# Designing a minibinder for intraflagellar transport protein 81 homolog

The binder covers a largely helical surface of intraflagellar transport protein 81 homolog, where hydrophobic side chains lie among charged and polar ones. All structures and binding outcomes here come from computation, not measurement.

Target sequence: MSEQIKFIIQELNKEPFNKKFNLISFDSLRTDNLLQIVNDVFTEVDPKMKTDVRAEDPEQMVLKNLNFLRVLKYKPPETMDLSDFRQGLVTGEKSVIYHILEWILRRVPELKKNEHIWHNFL

Starting binder, 91 residues: MKKKIKRLIRKLYKLKKSLGKSIRKVLYEFIFYLLLYLIINEDGDEDEEKKKKIMKEIKKIIRKLIKLKRKSKDGDGEEELEEILEELEEE

The two are predicted to dock like this:
């Protein structure tokens, strides 16, 4: 079992997210639920990101998420092919989404302090 | 360079609402690779292999847009798209 997944679950179960996940319930999440968790985490960093992912145009949501990640200075894994990264963001592939979640969850306080950086939206 | 790419992204965002579905999907792909290029180049990263790969995809997308524009007869946002494509071809 990945230490990455254990970390993500631990952080999501704490304040302010207060989810009640275990390995089974987290692994069982459907794509739209997983993407909503990504949005919940983005919203903690910047409340203006809040949205209902099921109501969004999937293509526009991918671009909005990628631009937010750019502003936060997120970088895709060095070993991941960029076409696989694109496809994973579009389809909600766990390997891509978990990398993003872990990266942000380790840095939430730091990212919230850099208000000027994350306000530089397109 | 970053300022030019950001300005291009803004222009493409404005255009996508006024264009047909097939062109809009290609514009989403174009914007995606432009954003990815900005991400890779954020701190002057020297990953030239990834830069070349992204530029190759961008060139394919530009050719695809030119073909789609030729099939589509004059619509509102298509004049602005043609101006953008002409500027990009001059590179």
């Amino acid at each position: 079992m990945s230490e990455q997944i254990k970390f993500i679950i631990q952080e999501l179960n704490k304040e302010p997210f207060n989810k009640k996940f275990n390995l089974i319930s987290f692994d069982s999440l459907r794509t739209d639920n997983l993407l909503q968790i990504v949005n919940d985490v983005f919203t903690e960093v910047d409340p203006k990101m809040k949205t209902d992912v099921r109501a969004e145009d999937p293509e526009q949501m991918v671009l909005k998420n990628l631009n937010f990640l750019r502003v936060l200075k997120y970088k895709p894994p060095e070993t991941m092919d960029l076409s696989d990264f694109r496809q994973g963001l579009v389809t909600g592939e766990k390997s891509v989404i978990y990398h993003i979640l872990e990266w942000i969850l380790r840095r939430v306080p730091e990212l919230k302090k850099n208000e000027h950086i994350w306000h530089n939206f397109l | 360079m970053k300022k030019k790419i950001k300005r291009l992204i803004r222009k493409l965002y404005k255009l996508k609402k006024s264009l047909g579905k097939s062109i809009r999907k290609v514009l989403y792909e174009f914007i995606f690779y432009l954003l990815l290029y900005l991400i890779i180049n954020e701190d002057g990263d020297e990953d030239e292999e990834k830069k070349k790969k992204i530029m190759k995809e961008i060139k394919k997308i530009i050719r695809k847009l030119i073909k789609l524009k030729r099939k589509s007869k004059d619509g509102d946002g298509e004049e602005e798209l043609e101006e953008i494509l002409e500027e990009l071809e001059e590179e």

The binder's second helix lies across target L63, L66 and L82, with target R70, K75 and R86 nearby. Each round modifies the running best, and its substitutions carry forward only if predicted binding strengthens.

## The central patch and the binder's ends

Round 1 substitutes F to W at position 32 and I to S at position 39. Predicted binding is much weaker. Binder W32 keeps phenylalanine's hydrophobic partners and adds target F85, while S39 retains target R70 but loses L66 and K75. Crowding by the larger ring or loss of isoleucine's nonpolar surface could be responsible.

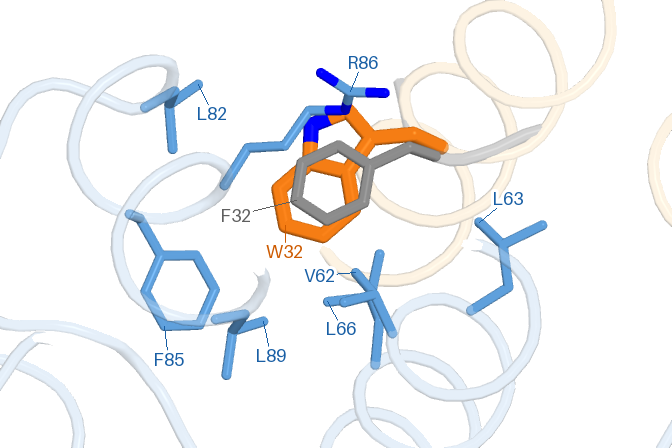
F to W at position 32, with the old side chain gray, the new one orange and target residues, including L66 and F85, blue. Only one of the repeated predictions is pictured each time, with dashes for its possible hydrogen bonds; the text follows the consensus of the predictions, so the two can differ.

Round 2 tries K to E at position 3 and E to A at position 91, leaving predicted binding essentially unchanged. Neither position holds a steady target contact before or after, which may explain the tolerance.

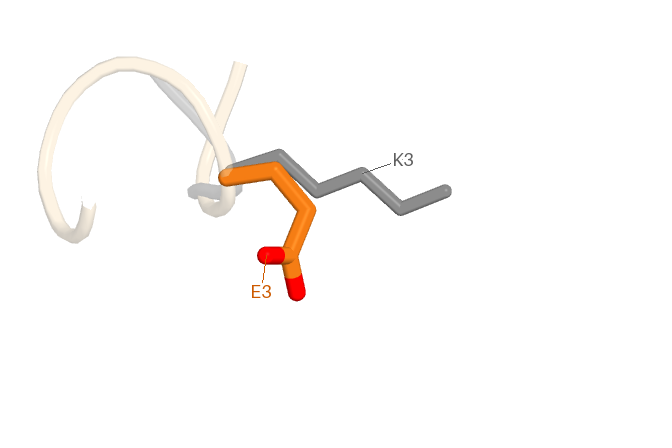
K to E at position 3, with no target residue close enough to draw.

Round 3 combines F to N at position 32 with L to D at position 35. Predicted binding weakens sharply. The original side chains both meet target L66, whereas the variant cannot be placed reliably. Burying an amide and a charge against this hydrophobic patch is probably costly.

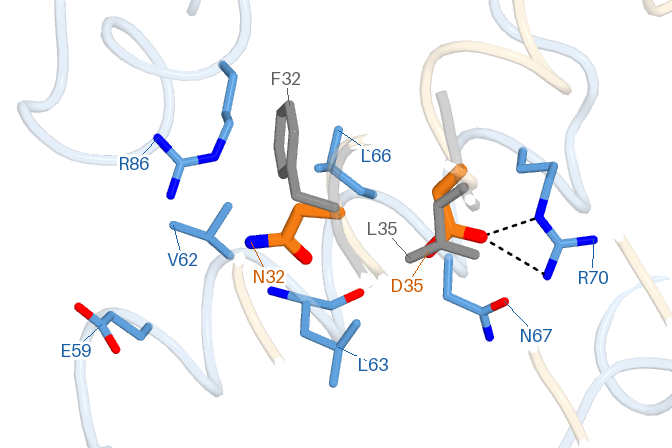
F to N at position 32 and L to D at position 35, with target L63, L66 and N67.

Round 4 makes Y to F at position 28, E to D at position 29 and L to F at position 35. Predicted binding stays about the same. Without a hydroxyl, binder F28 gives up hydrogen bonds to target D57 and Q60 but reaches V62 and V90. Binder D29 forms a salt bridge with target R86, and binder F35 adds target L63, so gains may offset losses.

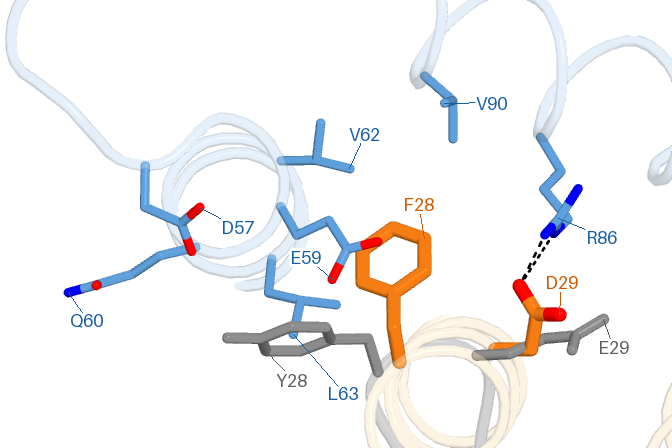
Y to F at position 28 and E to D at position 29, with target Q60, R86 and V90.

## The flanking helices

In round 5, Y to P at position 13 and L to F at position 38 give much weaker predicted binding. Position 13 loses target L63, and position 38 trades target R70 for F121. Proline lacks a backbone hydrogen-bond donor and may disrupt the first helix, though its effect is not isolated.

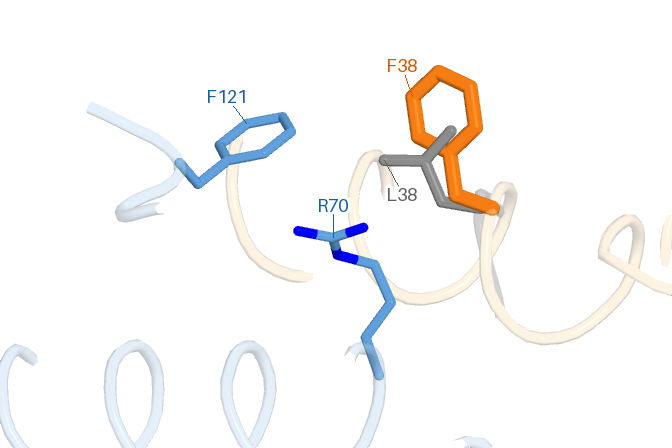
L to F at position 38, with target R70 and F121.

Round 6 brings Y to R at position 13, L to F at position 36 and D to Q at position 45. Predicted binding is far weaker. Binder R13 leaves target L63 and only grazes L122, while binder F36 adds target P76 to L82 and F85. Position 45 stays unengaged. The lost tyrosine contact or the extra bulk at 36 may be the cost.

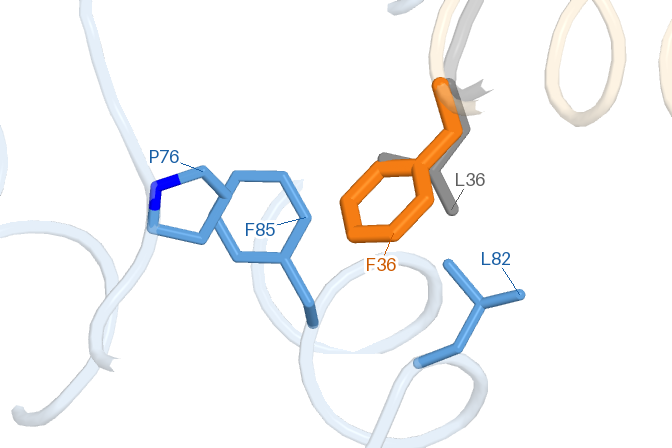
L to F at position 36, with target P76, L82 and F85.

Round 7 substitutes K to M at position 51 and E to L at position 78. Predicted binding is stronger, and this design becomes the running best. Neither binder position, in the third and fourth helices respectively, steadily touches the target before or after, so their contacts do not explain the gain.

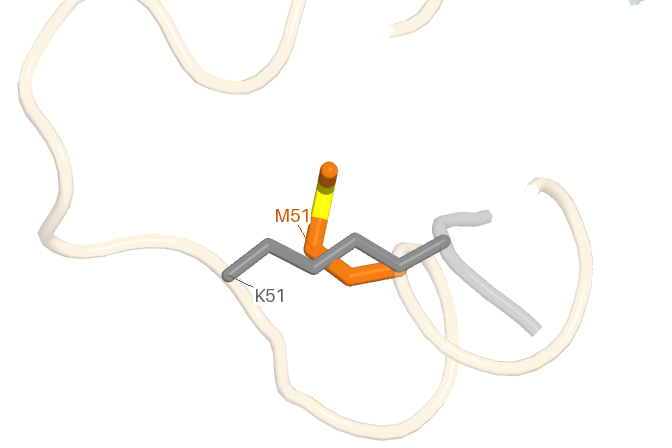
K to M at position 51, with no target residue near enough to show.

## The edges of the hydrophobic patch

Round 8 pairs Y to F at position 28 with E to D at position 46, and predicted binding weakens. Binder F28 loses the hydrogen bond to target Q60, while the shorter loop residue D46 loses glutamate's salt bridge to target K75. Either polar link could matter.

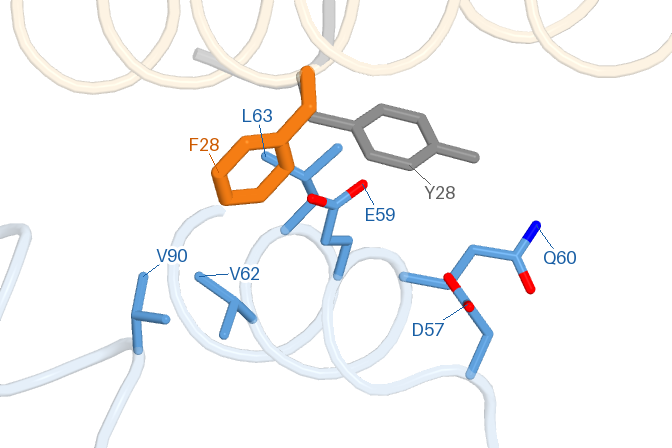
Y to F at position 28, with target Q60, V62 and L63.

Round 9 tests K to R at position 25, I to Q at position 31 and I to V at position 66. The result is weaker predicted binding. Position 25 still brushes target E59, and position 66 remains without steady contact. Binder Q31 still meets target L63, but a polar amide probably suits that leucine less well than isoleucine does.

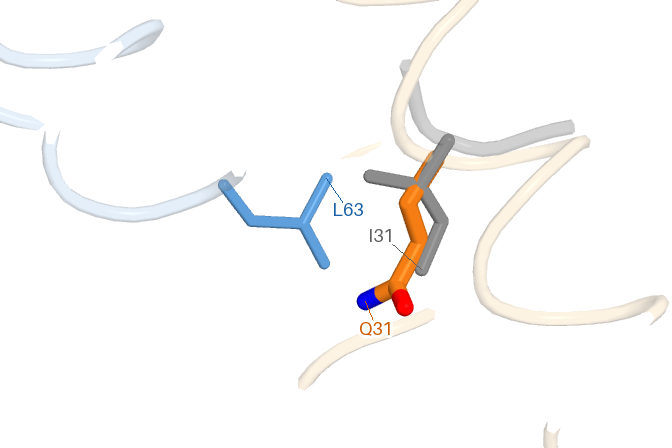
I to Q at position 31, beside target L63.

Round 10 introduces I to E at position 23, K to R at position 25 and I to Y at position 40. Predicted binding strengthens, and all three join the running best. Where isoleucine only skims target K75, binder Y40 rests against target P76 and L82. Target K75 also exchanges its salt bridge with binder D43 for one with D45, plus a backbone hydrogen bond. Contacts at 23 and 25 are unchanged, making the ring's wider nonpolar reach a plausible but unproven cause.

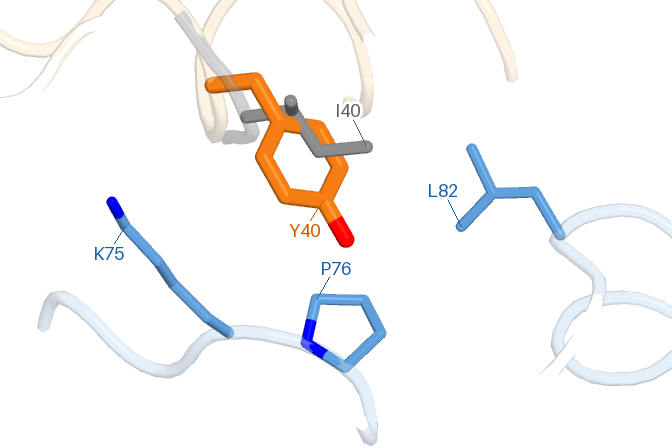
I to Y at position 40, with target K75, P76 and L82.

## The second helix and its neighbours

Round 11 makes Y to F at position 28, Y to F at position 33 and L to F at position 35. Predicted binding becomes much weaker. Target Q60 loses its hydrogen bonds to binder positions 28 and 16. Position 33 remains marginal, and binder F35 adds target L63 and L122. The extra hydrophobic contact apparently does not compensate for what is lost.

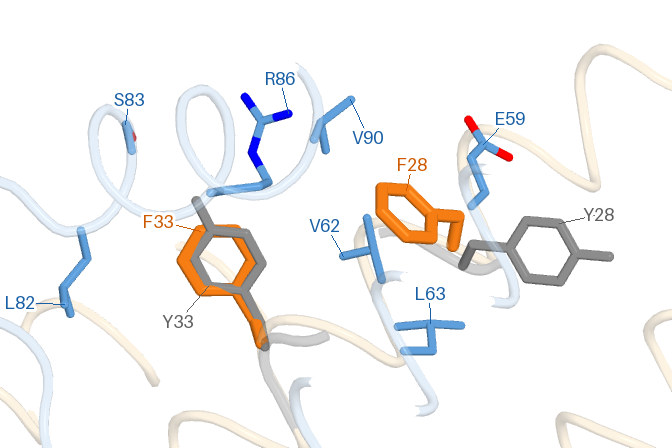
Y to F at positions 28 and 33, with target E59, L63, L82 and R86.

With I to L at position 9 and Y to F at position 40, round 12 weakens predicted binding. Position 9 shifts from target L122 to F121. Binder F40 keeps target P76 and L82, but target K75 returns from binder D45 to D43. The hydroxyl may support that loop arrangement, or the first-helix change may be responsible.

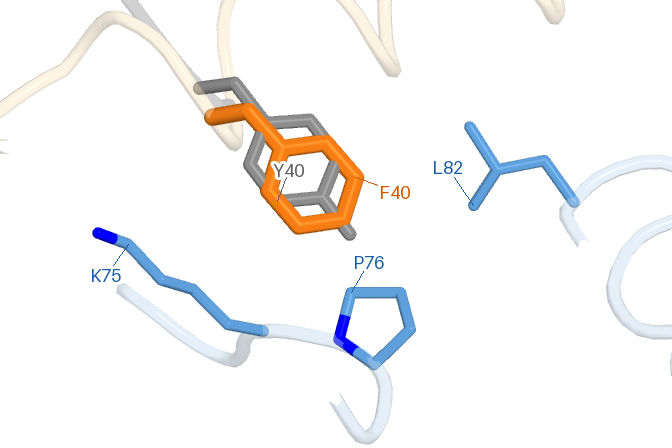
Y to F at position 40, with target K75, P76 and L82.

Round 13 combines I to T at position 31 with L to F at position 35. Predicted binding is far weaker. Binder T31 keeps target L63 but offers less nonpolar surface, and binder F35 again adds target L63 and L122. Since round 4 tolerates phenylalanine here, threonine or the combination is a likelier cause than the ring alone.

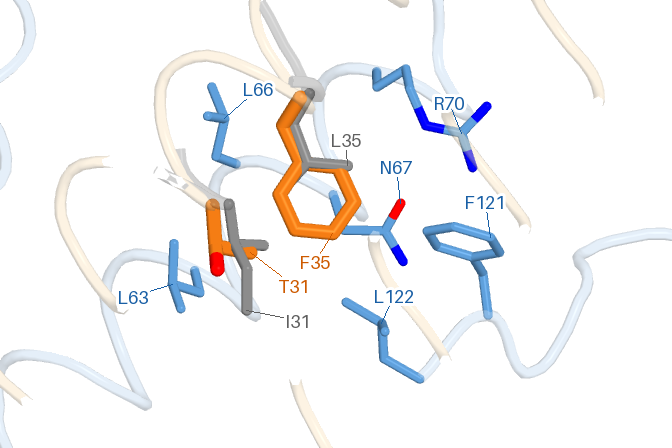
I to T at position 31 and L to F at position 35, with target L63, L66 and L122.

Round 14 tries S to E at position 22 and N to A at position 41. Predicted binding holds level. These sites, in the second helix and the following loop, lack steady target contacts in either form, which fits the result.

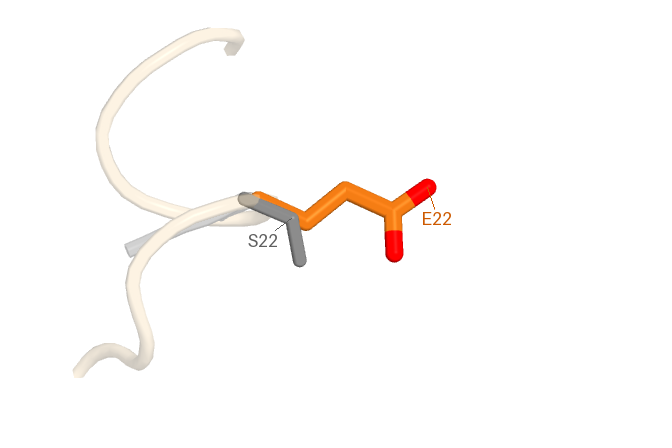
S to E at position 22, with no target residue within drawing range.

Round 15 substitutes Y to F at position 28, L to E at position 38 and D to W at position 45. Weaker predicted binding follows. The hydrogen bond from position 28 to target Q60 disappears, as do the links from position 45 to target K75. Despite its complementary charge, binder E38 only grazes target R70, against which leucine rests. Any of these losses could contribute.

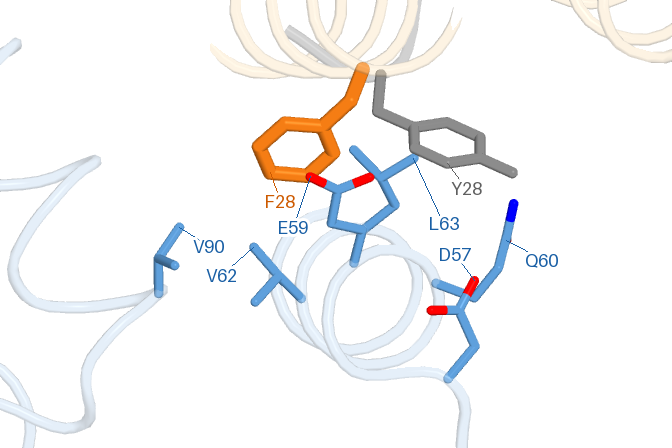
Y to F at position 28, with target E59, Q60 and V90.

## The pocket between target L63 and R86

Round 16 brings Y to G at position 28, E to R at position 29 and F to P at position 32. Predicted binding is much weaker, and no dependable complex emerges. Glycine and proline remove the rings that cover target L63 and probably destabilize the helix, while arginine may repel target R86.

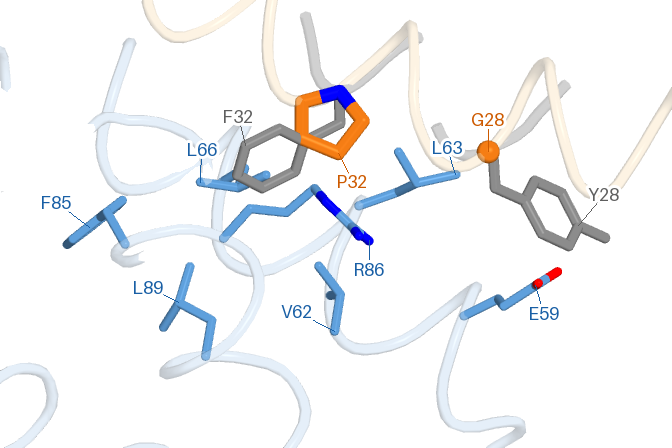
Y to G at position 28 and F to P at position 32, with target L63, L66 and R86.

Round 17 tests Y to R at position 28, F to W at position 32 and I to V at position 39. Predicted binding weakens greatly. Binder R28 loses target Q60, and the smaller binder V39 loses target L66. Tryptophan keeps phenylalanine's partners but, as in round 1, arrives with a change at 39, so its own effect remains uncertain.

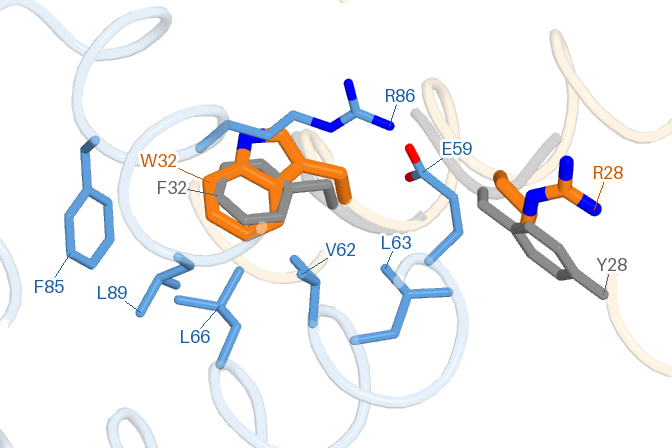
Y to R at position 28 and F to W at position 32, with target E59, L63 and F85.

## What the target wants from a binder

The overall best is the round 10 design, carrying binder E23, R25, Y40, M51 and L78. Its predicted binding is much stronger than that of the starting design, and its interface is modelled with confidence.

Final sequence: MKKKIKRLIRKLYKLKKSLGKSERRVLYEFIFYLLLYLIYNEDGDEDEEKMKKIMKEIKKIIRKLIKLKRKSKDGDGLEELEEILEELEEE

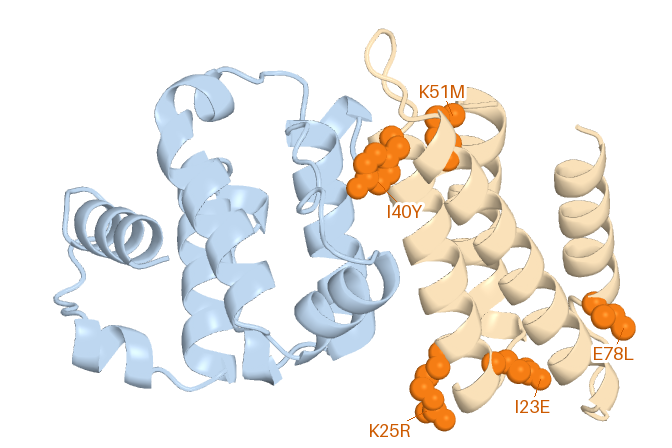
The final complex, with the target pale blue, the binder pale orange and side chains that differ from the start as orange spheres.

The predictions favor an intact second helix with a hydrophobic face. Binder F32 sits at its centre, with aliphatic I31, L35, L36 and I39 helping to cover target L63, L66 and L82, and binder L38 resting on target R70. Tyrosine at 40 extends this face to target P76. At the rim, the favored design links binder Y28 to target Q60 through a hydrogen bond, and acidic binder E42 and D45 to target K73 and K75 through salt bridges.

The predictions argue against proline in the contacting helices, polar or smaller residues on the hydrophobic face, and removing polar links without compensation. Larger rings at 32, 35 or 36 bring no predicted gain in the combinations tried. Because every round changes several residues, these preferences remain inferences.